# Nanobody replacements against a CHC2-type zinc finger protein

The target was a zinc finger CHC2-type domain-containing protein from Betaproteobacteria, possibly a single domain of it.

Target sequence: MNTARFERSTLPDPVAYFNREGLRLVGRGRWRSVVCPFHDDARPSLRVNVDTGAYKCMACGAKGGDVLAFHRQRHGLSFVQAARDLGAMA

Starting nanobody, numbered sequentially along the chain: DVQLVESGGGLVQPGGSLRLSCAASGDIFGRLVMGWYRQAPGKQRELVATIPGEFSGNYADSVKGRFTISRDNAKNTVYLQMNSLRPEDTAVYYCNAIRFGSVGQRLSYWGQGTLVTVSS

The predicted pose of the binder on its target:
């Protein structure tokens, strides 16, 4: 039976998530950079928060509040599909 | 893989409007990050707008409020509605698609471009 209850606390750790997605984090500290997947640019213009998964591209303006939002945008997924992919549906 | 064909370019007066279209091949269109870029003579190609999947578009500051990117997944087509056009919008406009492949791989596909000229 599908309960369809989203559990934010079960979202993967942002660093582990971005590494799994093949995105190379550059820098140290809370805010790091990756090459933005949402536009064609070789510079690491996407700023990511390794505690929350929040992101904002300083070049194209793509943004979101957590790794779920990122997963949805990167893969073209619905909320439920992305939550399932990330193990966040209870 | 992905093939992109732009259309809709042309000559328009300042303050006018144009709608660009980009037809894409492929069964996975809804998973592509679609976008528009432009290149004016003697300048580097610059981002105009992107639209990932079924999300809202993202825009360069220079076009916010004037341009709207949208997509029709049933027709495998992305659009750029350009309003309040200015002479500085004159450029060749290129459609772009980004597909994620294997781990870390980003595949980028480009159309041949469509010329937009804004002049009085």
């Amino acid at each position: 039976m599908n309960t369809a209850r989203f559990e934010r606390s079960t979202l993967p750790d942002p660093v582990a998530y971005f590494n799994r997605e093949g995105l190379r984090l550059v820098g140290r500290g809370r805010w790091r950079s990756v090459v933005c997947p949402f536009h064609d640019d070789a510079r690491p213009s996407l700023r990511v928060n390794v505690d929350t998964g929040a992101y904002k591209c300083m070049a194209c303006g793509a943004k979101g509040g957590d790794v779920l939002a990122f997963h949805r945008q990167r893969h073209g997924l619905s909320f439920v599909q992305a939550a399932r992919d990330l193990g966040a549906m209870a | 893989d992905v093939q992109l064909v732009e259309s809709g370019g042309g000559l328009v007066q300042p303050g006018g409007s144009l709608r660009l279209s980009c037809a894409a091949s492929g069964d996975i269109f809804g998973r592509l990050v679609m976008g528009w870029y432009r290149q004016a003579p003697g300048k580097q190609r610059e981002l105009v707008a992107t639209i990932p999947g079924e999300f809202s578009g993202n825009y360069a500051d220079s076009v916010k409020g004037r341009f709207t990117i949208s997509r029709d997944n049933a027709k495998n087509t992305v659009y750029l509605q350009m309003n309040s056009l200015r002479p500085e919008d004159t450029a060749v406009y290129y459609c772009n698609a980004i597909r994620f492949g294997s781990v870390g791989q980003r595949l980028s596909y480009w159309g041949q471009g469509t010329l937009v000229t804004v002049s009085s």

Binding was never measured, and all structures and effects described here came from a structure prediction model.

## Trial 1: I98Y+R106S

With I98Y+R106S, both in the binder's CDR3, predicted affinity was essentially unchanged from the starting design, which remained the reference. The replacements introduced an aromatic ring and removed a positive charge. Neither sequence could be placed reliably on the target, so there were no contacts to compare.

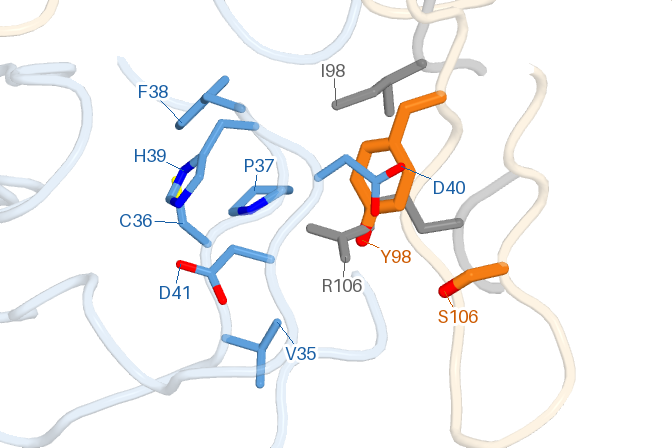
I98Y+R106S near target residues V35 to D41, with old side chains in gray, new ones in orange and target residues in blue. Here and below, any dashes link polar atoms that lie close in one sampled model; only those that persist from model to model count as bonds in the text.

## Trial 2: T50F+N96Y+I98W+R106H

Predicted affinity was lower for T50F+N96Y+I98W+R106H. This set put one aromatic side chain into CDR2 and three into CDR3. Such rings can bury a large surface, but the binding mode stayed uncertain and gave no explanation for the decline.

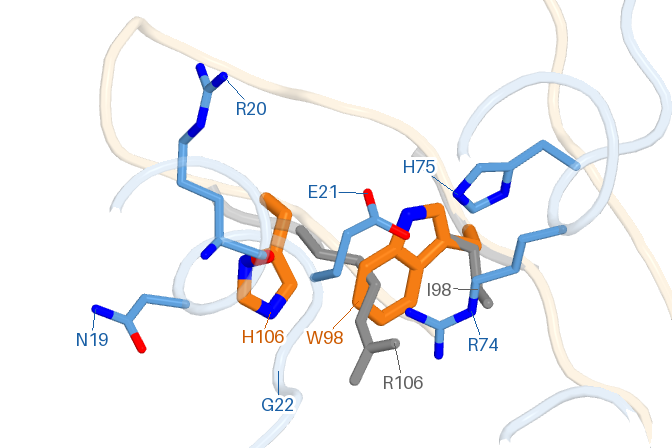
R106H and I98W near target N19 to G22, R74 and H75, with the old binder superimposed on the new pose.

## Trial 3: Y59W+N96H+I98V

Y59W+N96H+I98V was inferior to the reference by the score. The CDR2 ring at 59 grew, while CDR3 gained an imidazole at 96 and lost a methyl group at 98. The model again settled on no dependable orientation.

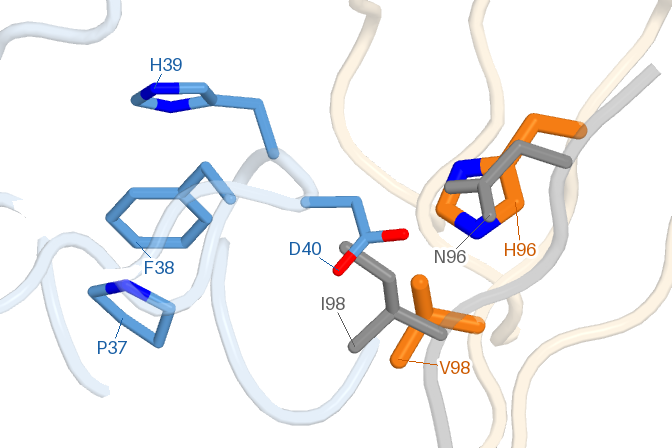
I98V and N96H beside target P37, F38, H39 and D40.

## Trial 4: P52E+G53T+I98T

The combination P52E+G53T+I98T lowered predicted affinity. Exchanging a neighboring proline and glycine could alter the backbone shape of CDR2, and threonine made CDR3 position 98 more polar. Without a trustworthy complex, neither effect could be tied to the result.

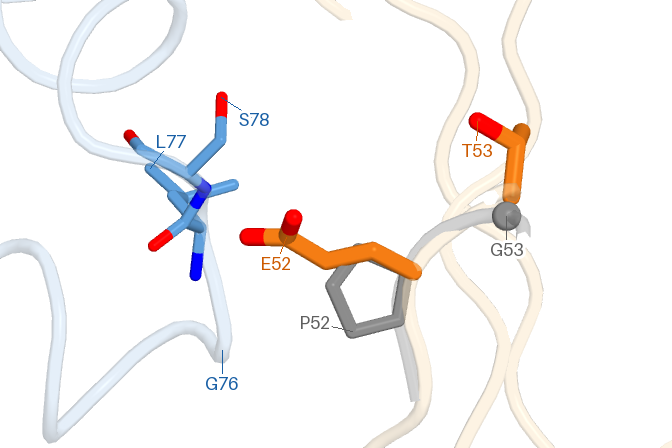
P52E and G53T near target G76, L77 and S78, with the old binder superimposed on the new pose.

## Trial 5: T50M+F55N+G104S

For T50M+F55N+G104S, predicted affinity fell below that of the reference. CDR2 gained a flexible hydrophobic chain and lost an aromatic ring, and CDR3 lost a glycine. The interface remained undefined.

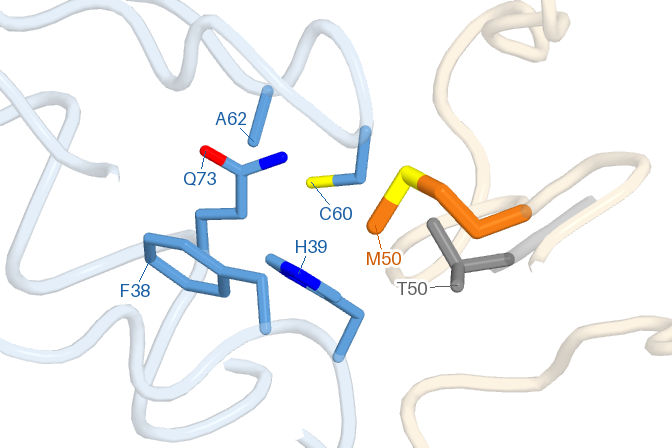
T50M with target F38, H39, C60, A62 and Q73.

## Trial 6: F55Y+I98A

The score judged F55Y+I98A inferior. One replacement added a hydroxyl to a CDR2 ring, and the other cut a hydrophobic CDR3 side chain down to a methyl group. The placement was too doubtful to show which mattered.

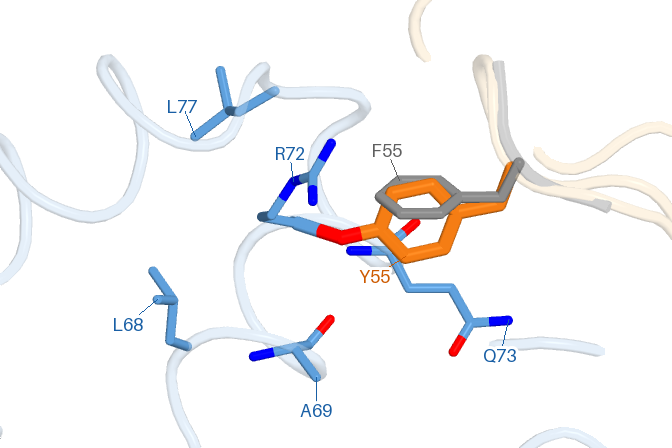
F55Y with target L68, A69, R72, Q73 and L77.

## Trial 7: P52V+F100M+R106T+S108D

P52V+F100M+R106T+S108D gave lower predicted affinity. Besides removing the CDR2 proline, it took an aromatic ring from CDR3 and shifted that loop's charge toward negative. No credible contacts emerged to account for the result.

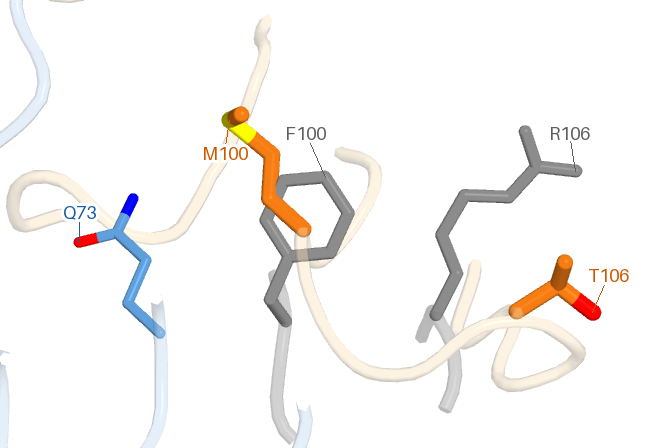
R106T and F100M with target Q73, with the old binder superimposed on the new pose.

## Trial 8: T50G+F55L+Y59L+S108Y

By the score, T50G+F55L+Y59L+S108Y was inferior, so the starting design was still the reference. Three CDR2 side chains became smaller or disappeared, and CDR3 gained a tyrosine. How the binder sat on the target was unresolved, and the cause was unknown.

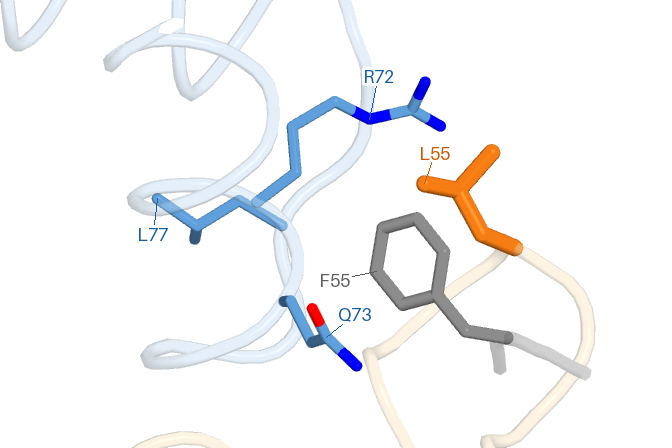
F55L beside target R72, Q73 and L77.

## Trial 9: V33I+G101D+S102Y

Predicted affinity was higher with V33I+G101D+S102Y, which became the reference. The binder now took up a well-defined position, with I33 of CDR1 resting against F38 in a target loop. Isoleucine is one carbon larger than valine and plausibly suited that aromatic surface.

The binder's D101 and Y102, both in CDR3, made no consistent contact with the target, though they may have influenced the loop's shape. Because the three replacements came together, the gain could not be assigned to I33 alone.

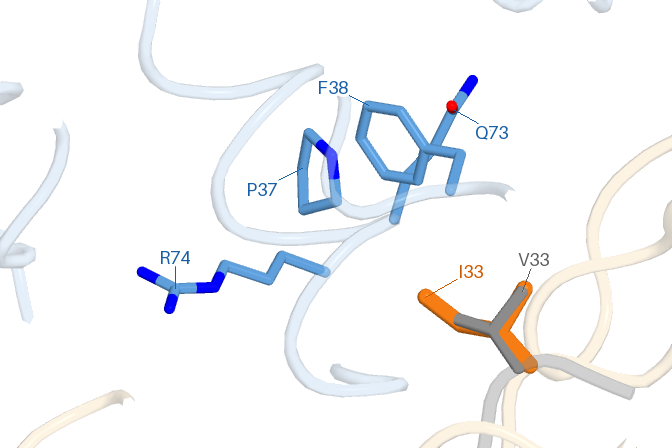
V33I with target P37, F38, Q73 and R74.

## Trial 10: I33F+N58L

I33F+N58L made predicted affinity much lower. In the reference, binder I33 touched target F38, and N58 of CDR2 lay against the target's strand residues G61 and A62. After the replacements, the model could no longer place the binder with confidence.

A rigid phenyl ring may have been too large for the space beside F38, or leucine may have been a poor substitute for the polar amide at 58. The trial did not separate these possibilities.

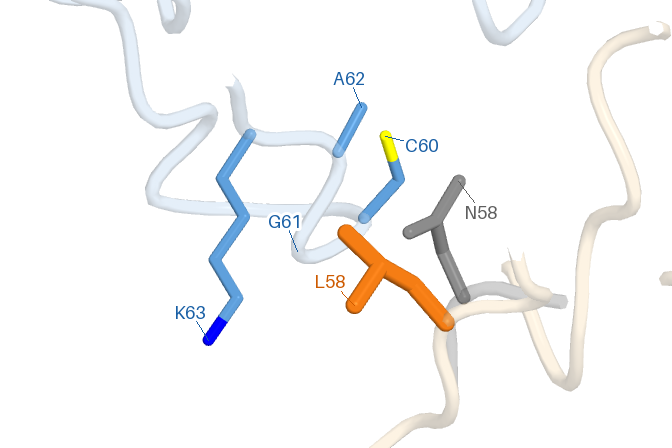
N58L near target C60 to K63, with the variant superimposed on the earlier design's pose.

## Trial 11: Y59F+S108D

Y59F+S108D was far inferior by the score, and the defined binding mode was lost. Binder Y59 in CDR2 had formed a backbone-to-backbone hydrogen bond with target C60, and S108 in CDR3 had hydrogen-bonded to target D40.

Removing the tyrosine hydroxyl need not disturb a backbone bond. Aspartate at 108, however, would put a negative charge where a hydroxyl had met the D40 carboxylate. Repulsion was therefore the likelier explanation, although S108D was not tested alone.

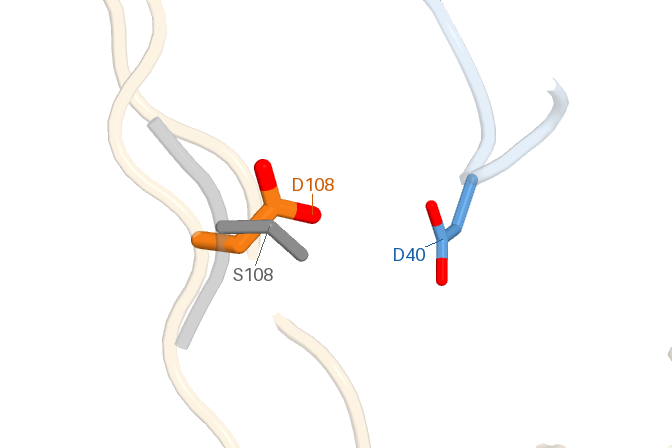
S108D beside target D40.

## Trial 12: Y59L+F100W

The pair Y59L+F100W raised predicted affinity and was carried forward as the reference. Binder F100 in CDR3 had packed against target P37 and R74. W100 kept both contacts and added a hydrogen bond to the backbone of P37. An indole offers a broad face and an NH donor that phenylalanine lacks, which may explain its fit.

There were also losses. Binder L59 only grazed target C60, without the earlier backbone bond, and the backbone of binder G104 no longer bonded to target R74. Neither bond appeared essential.

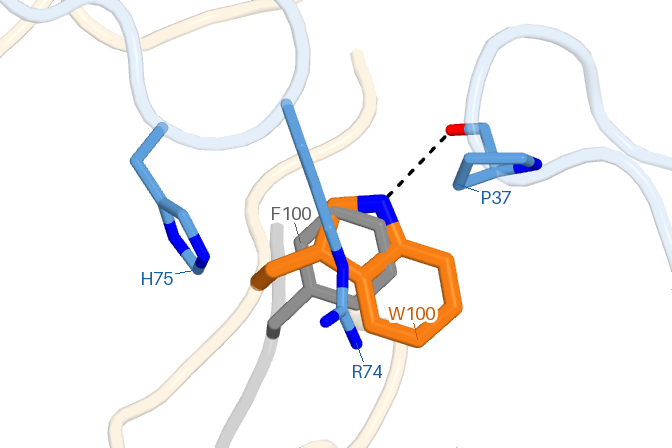
F100W with target P37, R74 and H75.

## Trial 13: G30S+R106K

G30S+R106K was superior by the score and became the reference. Position 30 in CDR1 only brushed target G76, as either glycine or serine. In CDR3, R106 had formed a salt bridge with target D40 and hydrogen bonds to the backbone of C36 and D41. K106 kept only the salt bridge, suggesting that the charge mattered more than arginine's extra donors.

Contacts appeared elsewhere: binder R31 bonded to the backbone of target H75, binder T50 packed against target H39, and binder Y102 bonded to target D85. The gain may have come from a small resettling of the interface, prompted by either replacement.

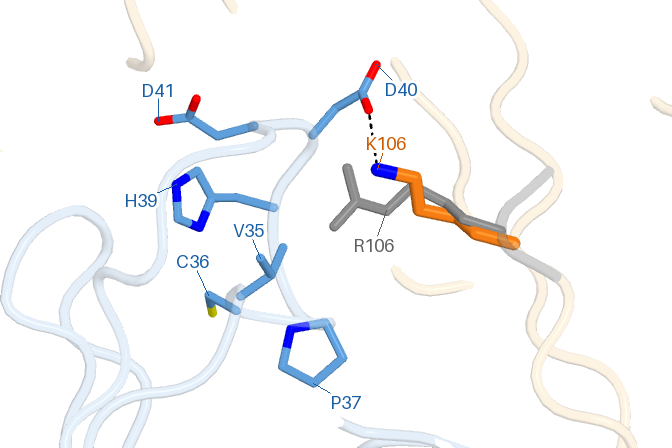
R106K with target V35, C36, P37, H39, D40 and D41.

## Trial 14: S30R+N58D

Predicted affinity was far lower for S30R+N58D. Local contacts did not explain this: binder R30 skimmed target G76 as serine had, and binder D58 lay against target G61 as asparagine had.

However, the binder's R31, T50 and Y102 lost their respective contacts with target H75, H39 and D85. The new charges, or the bulk of arginine, may have shifted the binder enough to undo them.

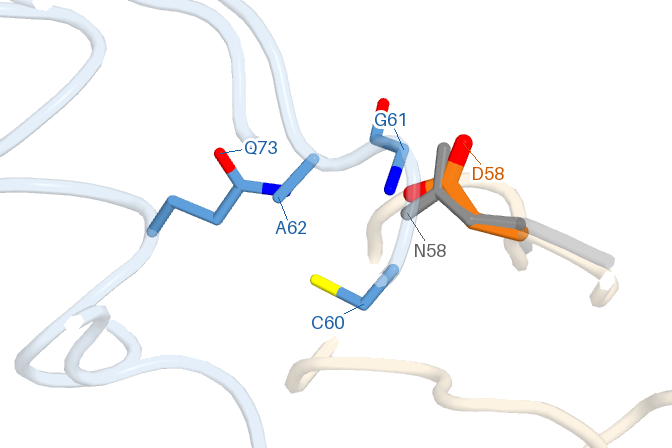
N58D with target C60, G61, A62 and Q73.

## Trial 15: I28T+E54T+V103G+Q105S

With I28T+E54T+V103G+Q105S, predicted affinity was higher, and all four replacements entered the reference. Binder positions 28 in CDR1 and 103 and 105 in CDR3 had no lasting target contact before or after. In CDR2, E54 had also lacked one, whereas T54 lightly touched target R72, G76 and L77.

Binder Y102 gained packing against H71 in the target helix. Smaller neighbors at 103 and 105 may have let the tyrosine settle there, but no replacement was isolated.

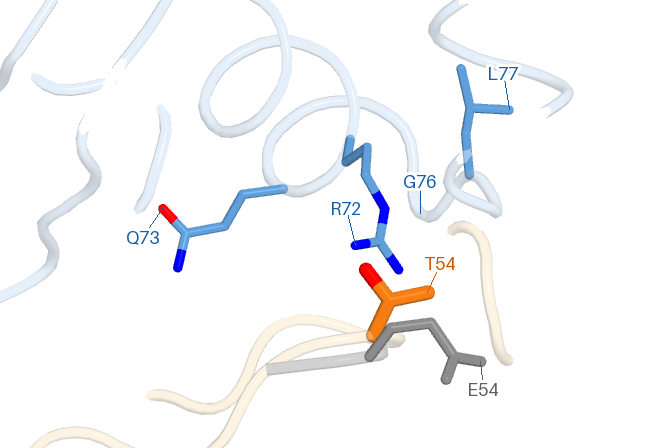
E54T with target R72, Q73, G76 and L77.

## Trial 16: S30E+K106M+S108E

S30E+K106M+S108E proved far inferior by the score, and no reliable pose remained. In the reference, binder S30 had only marginal contact with target G76, while K106 and S108 held target D40 through a salt bridge and a hydrogen bond.

Methionine removed the positive partner, and glutamate at 108 would bring a like charge toward D40. This reading agreed with trial 11, although a contribution from S30E could not be excluded.

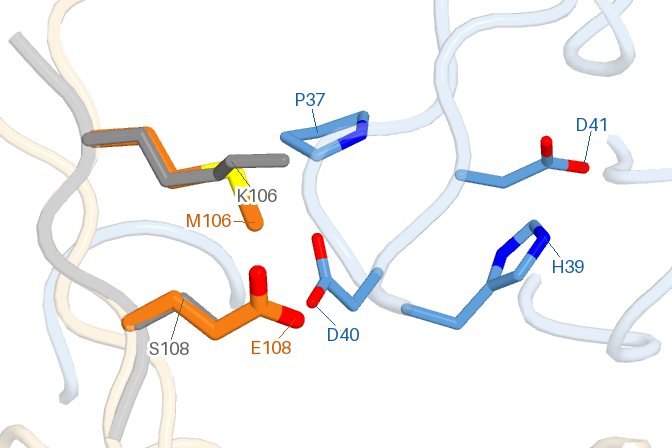
K106M and S108E near target P37, H39, D40 and D41, with the variant superimposed on the earlier design's pose.

## The final design

The best design was the reference from trial 15. It carried I28T+G30S+V33I+E54T+Y59L+F100W+G101D+S102Y+V103G+Q105S+R106K, had a confidently modelled interface, and had much higher predicted affinity than the start.

Final sequence: DVQLVESGGGLVQPGGSLRLSCAASGDTFSRLIMGWYRQAPGKQRELVATIPGTFSGNLADSVKGRFTISRDNAKNTVYLQMNSLRPEDTAVYYCNAIRWDYGGSKLSYWGQGTLVTVSS

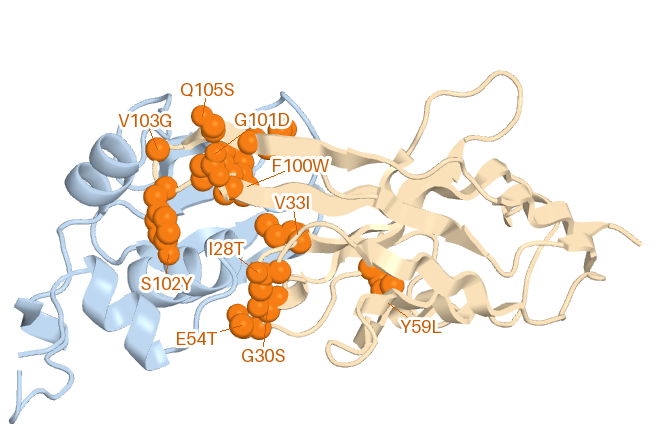
The whole final complex, with the target in pale blue, the binder in pale orange and side chains that differ from the start as orange spheres.

## What the predictions favored

On the target's P37 to D40 loop, the predictions favored positive charge and hydrogen-bond donors around D40. Binder K106 supplied the salt bridge, S108 and framework W110 bonded to D40, and framework Y37 bonded to its backbone. Beside them, mostly nonpolar packing covered the loop: binder I33 on F38, L47 and T50 on H39, and I98 on H39 and D40. Binder W100 combined a ring against target P37 and R74 with a bond to the P37 backbone.

Along the target helix, binder P52 packed on Q73, F55 on R72 and Q73, and I33 on R74. Binder R31 bonded to the H75 backbone, while Y102 used its ring against H71 and H75 and hydrogen-bonded to D85. At another edge, binder L47 met target C60 and the neutral amide of N58 met target G61.

The predictions disfavored sets containing an acidic residue at binder position 108, a neutral residue at 106, phenylalanine at 33, leucine or aspartate at 58, or a long charged side chain at 30. Each was tested only alongside other replacements, so these cautions were inferences. The best supported was to keep negative charge away from target D40.